Client: The target is deoxyuridine 5'-triphosphate nucleotidohydrolase.

Target sequence: MSTTDTEIEPSSTTATMKSPPKRKLQESEEPSSKKIRTDNETNIEKFNDENSSYVLRVKKHNKNAKLPYRSSTHAAGYDLYASDDVIVPANGKILVPTGISLQIPLGYYGRVAPRSGLALNYHLDVGAGVIDADYRGQVGILLFNFSKEDYQVKIGTKIAQLLLEKIITPLVEEVDDLESTDRGEGGFGSTGISDSEPTKEN

Starting minibinder: GEFSREQLETLAEVRYKHMLKKAELFYPDSDISPEDLFDRRVSRVKTDFGLDDEDYEFVKELLLEKKEEFVEFVRKVRESR

Here is the predicted structure of the unmutated complex.
Amino acid sequence: MSTTDTEIEPSSTTATMKSPPKRKLQESEEPSSKKIRTDNETNIEKFNDENSSYVLRVKKHNKNAKLPYRSSTHAAGYDLYASDDVIVPANGKILVPTGISLQIPLGYYGRVAPRSGLALNYHLDVGAGVIDADYRGQVGILLFNFSKEDYQVKIGTKIAQLLLEKIITPLVEEVDDLESTDRGEGGFGSTGISDSEPTKEN
Amino acid sequence: GEFSREQLETLAEVRYKHMLKKAELFYPDSDISPEDLFDRRVSRVKTDFGLDDEDYEFVKELLLEKKEEFVEFVRKVRESR
């Protein structure tokens, strides 16, 4: 029996970078580092209390970068834009820079998802990846091209979307035994998963 | 739904090719079962492509028809290591 940690999907889509320095979240009592603007902050604070850190802060690293944008009130994701011209090779892949870094609200993570039009018309897909709330590196989008023709990405092209998904991060407690379930240890299709519900945890 | 059946078939095909490519590129000594890997990837399709319930169920059905093929592919890739 292998005790090897199971690799989830390989990753590494976006920036492919996990937050390299491990932040000790909790000692941060960095609440003092409010980063927020100070002028007229009362209204912002009341709004934030109601929605709990409902601001996506973005840093642009060059003049070609664009802020993430939701095209409608009900859009699931924010458009992400290329900051460089690149060619996605036929049957290949490339990392497309966005020229931005993100401060995702605590309690959420970012997930890079494709744009359906690019998938439909050019057979492009993105390598899905997780952007942790404390990641401050530049965001890159790994585009795969499953067509037989190169695809030209130009500066300002909408190449993906960013979904912000809520998560919980409970404390980890080591135990000697786990509670039993119907599935037990029979992971190989032993449950009727995926026939109706997406995984709730992610 | 919002997409035609032909469009949904194309989305399923593109995603399935991506799933195979990832399995090929990352055939490490991973312990995740090929079935769980498949299910995980399919579960994200709805939000990845912004599908409503009806469209998602159709794409999911198409992908599930390929589950045995995917599982066998992953096992072959892992055995070739």

Consultant: All structures and outcomes here are computed, so any statement about binding is a prediction untested by experiment.

Client: What does K22R do?

Consultant: It is predicted to bind better. Lys22, in the binder's first helix, only grazes the target's Glu9, Gly127 and Ala128. Arg22 grazes Asp5 and Gly127, and the binder settles a little differently. Arginine spreads its positive charge over a broader, flatter group, but such faint contacts don't explain the gain. This mutant becomes the best design so far.

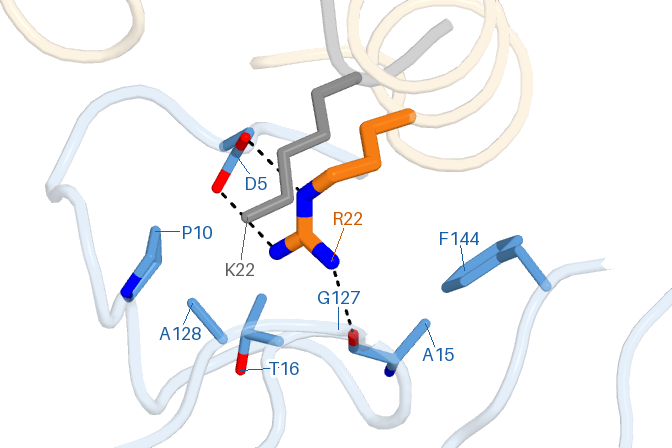
K22R near the target's Asp5, Gly127 and Ala128, with the old side chain gray, the new one orange and target residues blue. Only one of the repeated predictions is pictured each time, with dashes for its possible hydrogen bonds; the text counts only contacts that most of the models share.

Client: And adding Q7E?

Consultant: No real change is expected. The binder's Gln7, early in the first helix, rests against the target's Leu120, and so does Glu7. The two are similar in size, and that contact seems indifferent to the charge. Gln7 stays.

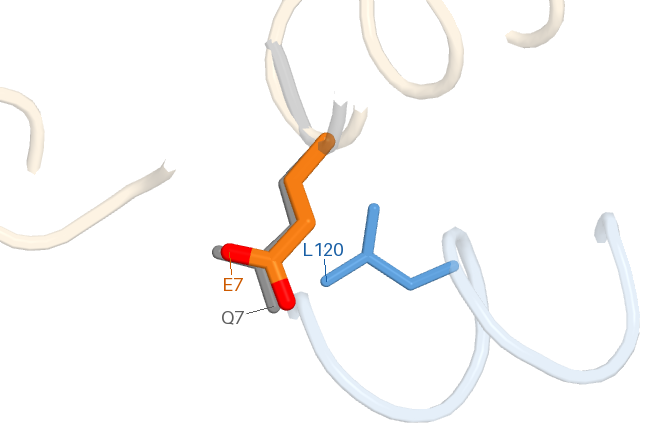
Q7E beside the target's Leu120, with the old binder laid onto the new pose.

Client: What about T47S, in the second helix?

Consultant: The prediction is about level. The binder's Thr47 hydrogen-bonds to the target's Arg111, and serine keeps both the hydroxyl and the bond. Threonine's methyl group appears to add little, and the mutation is not kept.

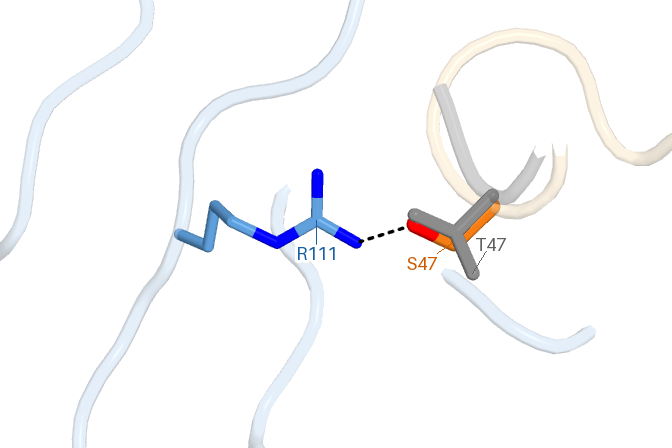
T47S next to the target's Arg111.

Client: How does H18A+R44E fare?

Consultant: The pair is expected to help. In the first helix, the binder's His18 hydrogen-bonds to the target's Asp125 and lies against Phe144 and Phe146. Ala18 gives up the bond but still touches these residues. In the second helix, the binder's Arg44 holds a positive charge close to the target's Arg111, while Glu44 touches Arg111 without that repulsion.

The binder also repositions: its Arg22 now lies against the target's Gly127 and Phe144, and its Phe26 reaches Leu142, though its Lys21 loses Phe146. A smaller residue at 18 may let the helix seat better, and removing the charge conflict may help, but neither mutation can be credited alone. Both join K22R in the best design so far.

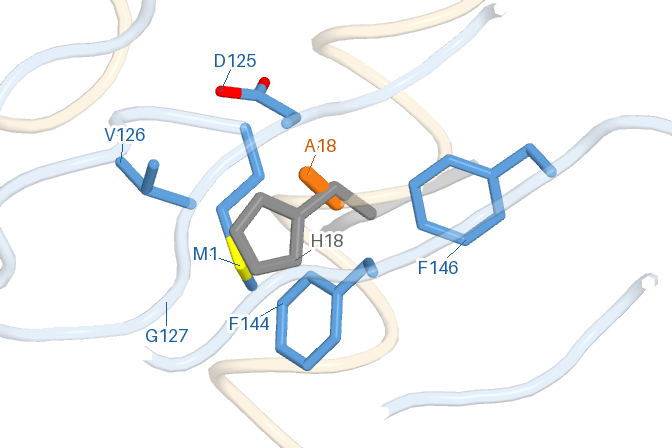
H18A with the target's Asp125, Phe144 and Phe146.

Client: What happens with L11H?

Consultant: This mutant is predicted to bind worse. The binder's Leu11, in the first helix, makes a hydrophobic contact with the target's Leu120. His11 still touches Leu120 and adds a hydrogen bond to Ser116, but the binder moves and its Phe49 loses the target's Ser116 and Ala119. The polar ring probably disturbs packing that is worth more than the new bond. Leu11 remains.

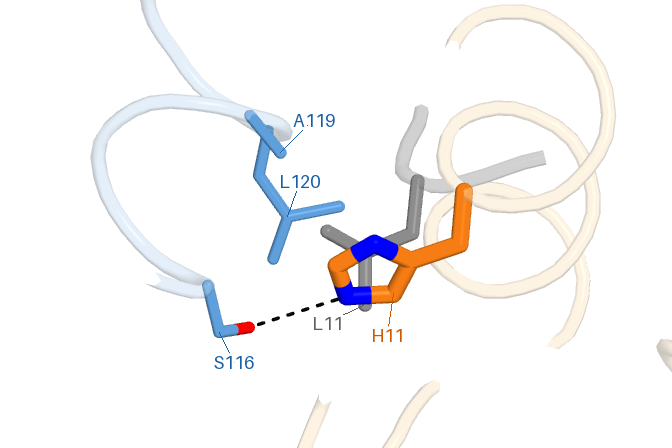
L11H among the target's Ser116, Ala119 and Leu120.

Client: Does T47S behave differently now that Ala18 and Glu44 are present?

Consultant: It again makes little predicted difference. Here the binder's Thr47 only skims the target's Arg111 and Leu163, and Ser47 restores a hydrogen bond to Arg111. That bond seems to be worth little, perhaps because water competes for the same groups. Thr47 stays.

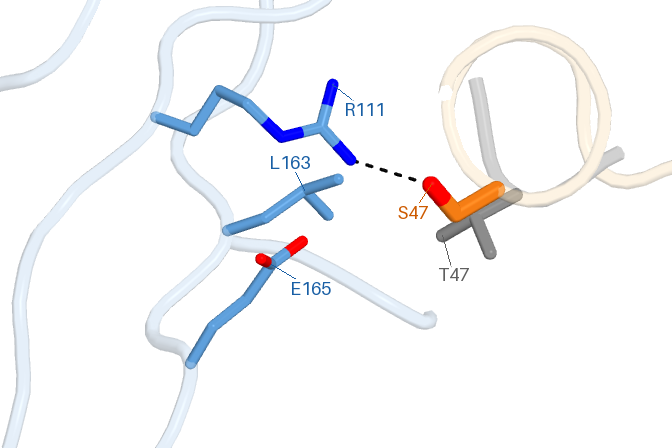
T47S near the target's Arg111 and Leu163.

Client: And Q7E on this same background?

Consultant: It is expected neither to help nor to hurt. Either side chain leans on the target's Leu120. Elsewhere, the binder's Glu44 forms a salt bridge with the target's Arg111, with no evident benefit. The mutation is left out.

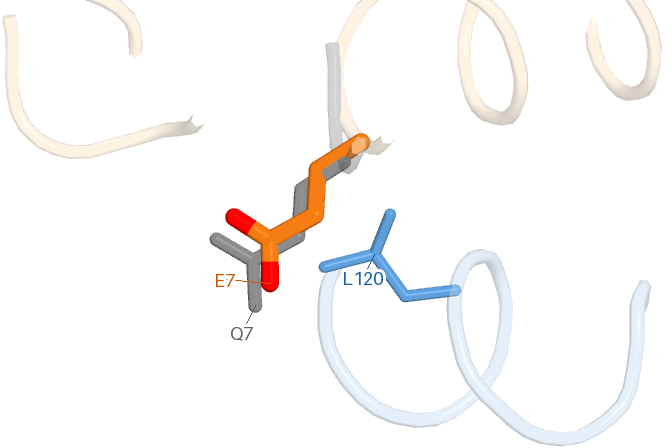
Q7E against the target's Leu120.

Client: What do the predictions say about K17F+F49V?

Consultant: It is predicted to bind far worse. The binder's Lys17, in the first helix, normally lies along the target's Phe146, while its Phe49, in the second, covers Pro114, Ser116 and Ala119. The mutant cannot be placed reliably on the target, so there are no new contacts to interpret. Valine is plausibly too short to replace that aromatic ring, but phenylalanine at 17 may share the blame. Both mutations are dropped.

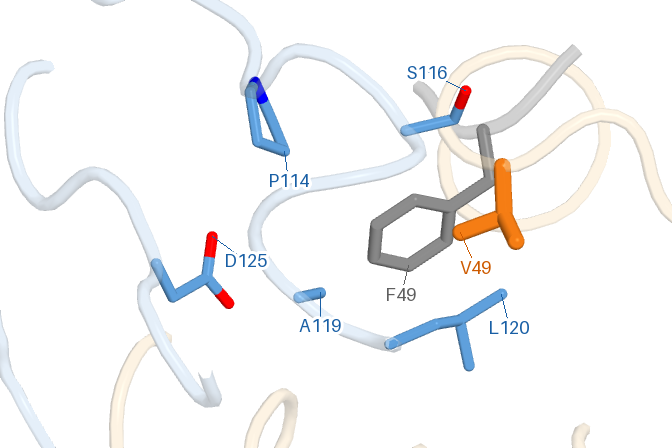
F49V with the target's Pro114, Ser116 and Ala119.

Client: How about L11A+V14Q?

Consultant: That pair is expected to hurt badly, and it yields no trustworthy binding arrangement. In the best design so far, the binder's Leu11 and Val14 sit about a helical turn apart, against the target's Leu120 and His123 respectively. Alanine removes bulk and glutamine adds polarity, which probably spoils this hydrophobic strip. Their separate effects are unknown, and neither is kept.

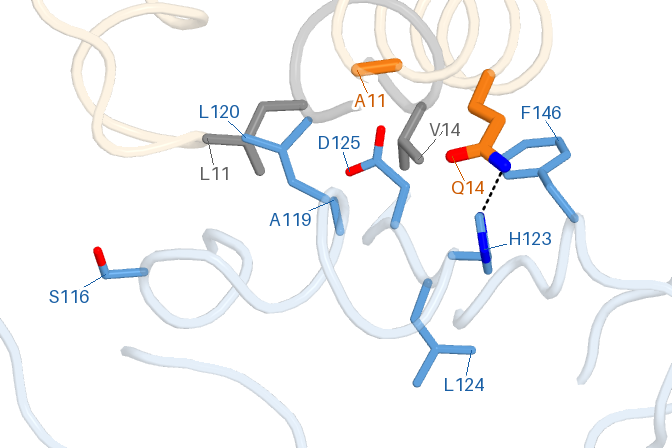
L11A+V14Q facing the target's Leu120, His123 and Asp125.

Client: What is the effect of K21A?

Consultant: Predicted binding hardly moves. The binder's Lys21, in the first helix, touches the target's Phe144, and even alanine maintains that contact. As the binder adjusts, its Val14 meets the target's Asp125, and its Arg22 gains a salt bridge to Glu9 and a hydrogen bond to the backbone of Ala128. These may offset losing the long side chain, or may simply matter little. Lys21 stays.

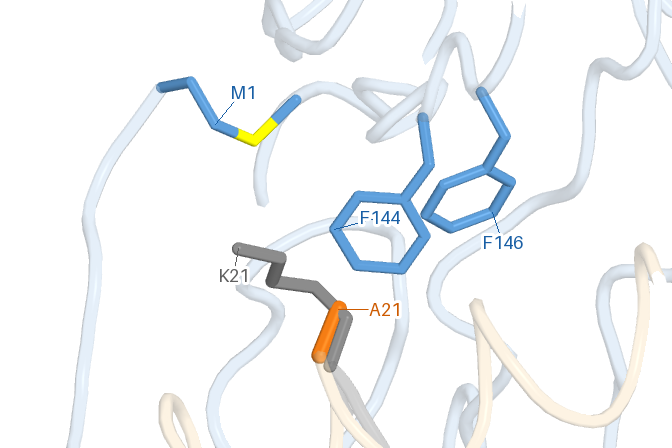
K21A beside the target's Phe144 and Phe146.

Client: And the charge reversal E6K?

Consultant: The expected result is much the same. Position 6, near the start of the binder's first helix, makes no lasting contact with the target as either residue, which probably explains the tolerance. The binder's Val14 picks up the target's Asp125 to no clear advantage, and Glu6 is retained.

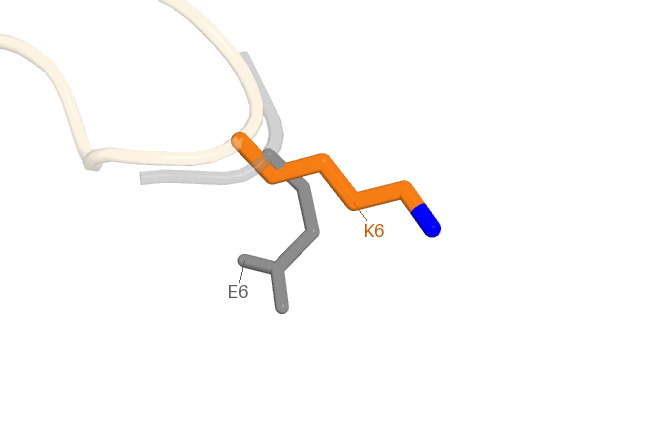
E6K, with no target residue close enough to be drawn.

Client: What comes of R41K+E44T?

Consultant: It is predicted to bind about as well as the best design so far. Both positions are in the binder's second helix. Neither arginine nor lysine at 41 engages the target consistently, and Thr44 touches the target's Arg111 as Glu44 does. This suggests position 44 needs no negative charge, and that any earlier benefit there came from removing the positive one. Neither mutation is adopted.

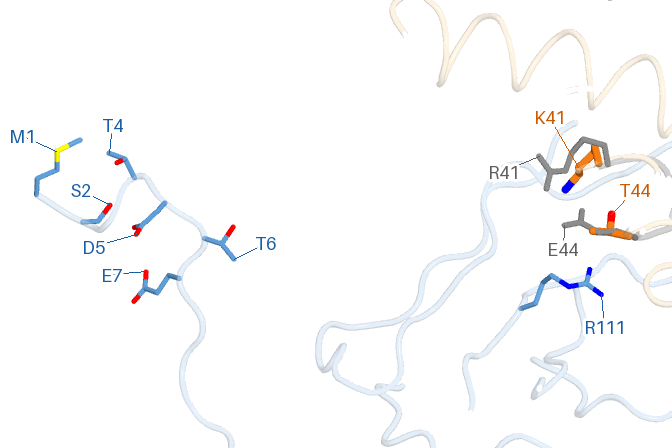
R41K+E44T near the target's Arg111 and N-terminal residues, including Asp5 and Glu7.

Client: How does K17R+D48E compare?

Consultant: Weaker binding is predicted. The binder's Arg17 keeps the contact Lys17 has with the target's Phe146 and adds a hydrogen bond to its backbone. In the second helix, the binder's Asp48 forms a salt bridge with the target's Arg111, fits against Ala113 and Pro114, and hydrogen-bonds through its own backbone to Gln161.

Glu48 retains Arg111 and Ala113 but loses Pro114 and Gln161, while the binder's Val14 gains the target's Asp125. Glutamate's extra carbon may spoil a close fit, although the paired change prevents a firm attribution. Lys17 and Asp48 stay.

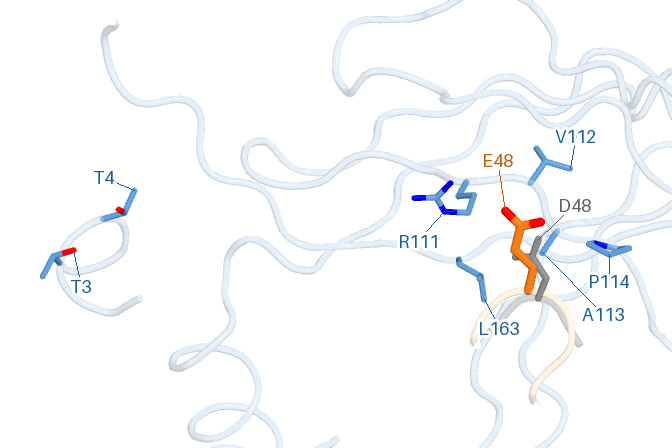
D48E with the target's Arg111, Ala113 and Pro114.

Client: What about E79A, in the third helix?

Consultant: It leaves the prediction essentially unchanged. The binder's residue 79 stays clear of the target with either side chain. The salt bridge between the binder's Glu44 and the target's Arg111 appears here too, again without a gain. Glu79 is kept.

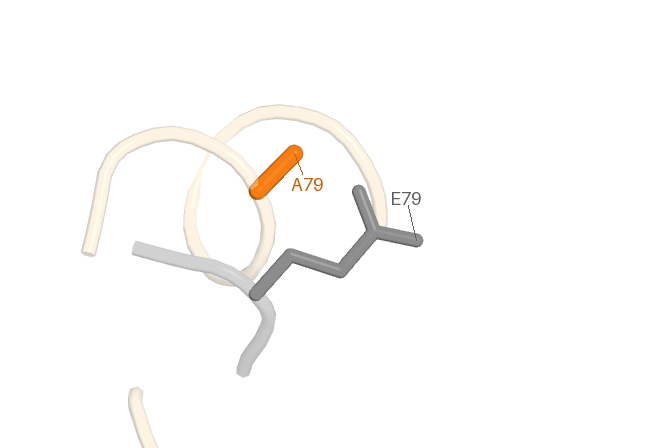
E79A, with no target residue near enough to show.

Client: Does P28E change anything?

Consultant: Little change in binding is expected. The binder's Pro28, in the loop after the first helix, has no persistent target contact, and Glu28 merely brushes the target's Pro10. The binder's Val14 also meets the target's Asp125. The loop seems to tolerate losing proline's rigidity, but the mutation is not carried forward.

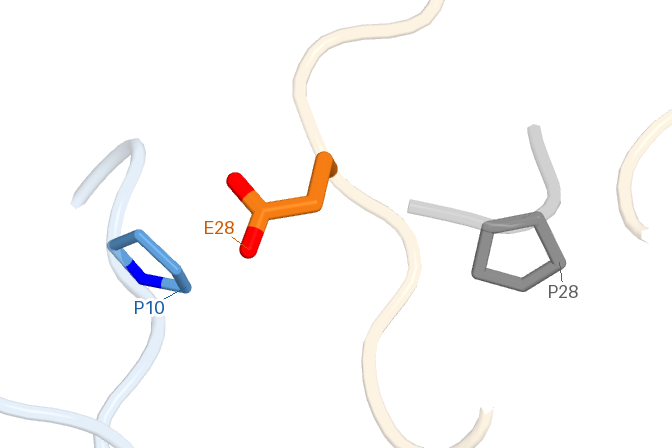
P28E near the target's Pro10, with the old binder laid onto the new pose.

Client: And Y27F+T47I?

Consultant: The predicted outcome is close to a tie. The binder's loop residue 27 stays off the target with or without its hydroxyl. Ile47 makes a firmer contact than Thr47 with the target's Leu163, as suits a hydrophobic side chain, but no longer skims Arg111. Together with the serine mutants, this suggests position 47 is permissive. Neither mutation is retained.

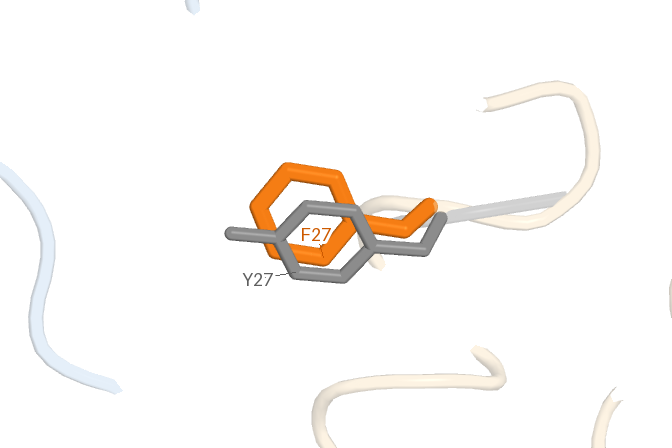
Y27F, with the old binder laid onto the new pose and no target residue close enough to be drawn.

Client: What does K21R+I32L do?

Consultant: No meaningful difference is predicted. The binder's Arg21 touches the target's Phe146 as well as Phe144, but brings its positive charge close to Lys93, so the effects may cancel. The binder's loop residue 32 makes no regular target contact as isoleucine or leucine, and its Val14 gains the target's Asp125. The best design so far stands.

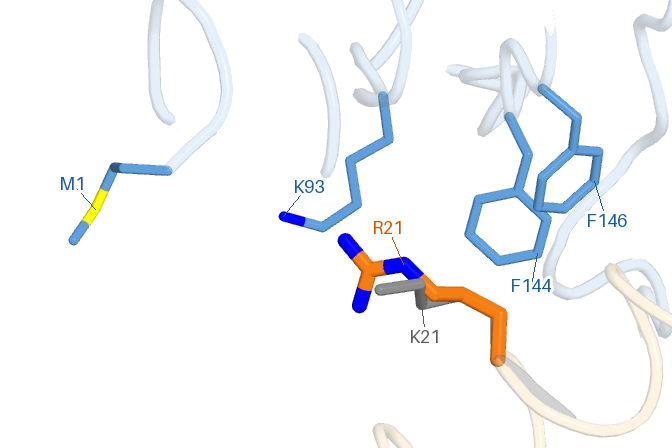
K21R among the target's Lys93, Phe144 and Phe146.

Client: Which design is best overall?

Consultant: The one carrying H18A+K22R+R44E. It is predicted to bind far better than the starting design, with a confidently modelled interface.

Final sequence: GEFSREQLETLAEVRYKAMLKRAELFYPDSDISPEDLFDRRVSEVKTDFGLDDEDYEFVKELLLEKKEEFVEFVRKVRESR

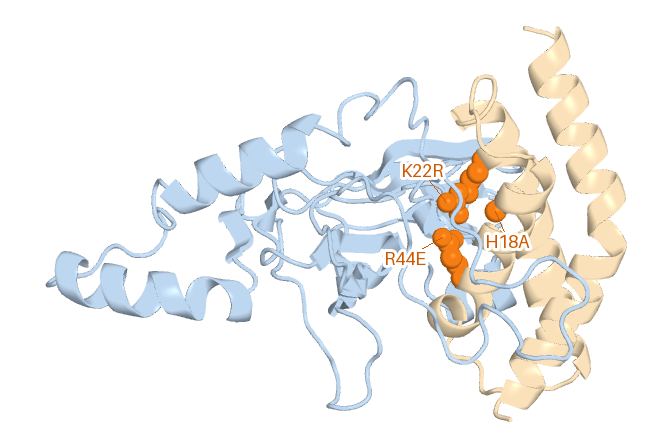
The final complex, with the target pale blue, the binder pale orange and the side chains changed by H18A+K22R+R44E shown as orange spheres.

Client: So what does this target want from a binder?

Consultant: The predictions favor close packing along the binder's first helix. Its Leu11, with Phe3, Gln7 and Thr10 nearby, covers the target's Leu120, its Val14 meets His123, and its Arg15 pairs with Asp125. Further along, the binder's small Ala18 sits against the target's Phe144 and Phe146, flanked by Lys17, Arg22 and Leu25, while its Phe26 reaches Leu142. Arginine is favored over lysine at 22.

In the second helix, the favored design has a short acid, Asp48, for the target's Arg111, and a large hydrophobic residue, Phe49, over Pro114, Ser116 and Ala119. Glutamate or threonine serves at binder position 44, and positions 7, 21 and 47 tolerate the changes tried.

The predictions argue against histidine at 11. Less certainly, since the evidence comes from paired mutations, they argue against shrinking Leu11 or Phe49, making Val14 polar, lengthening Asp48, or placing a positive charge at 44 beside the target's Arg111. An extra hydrogen bond or salt bridge is not expected to help by default, especially if it costs existing packing.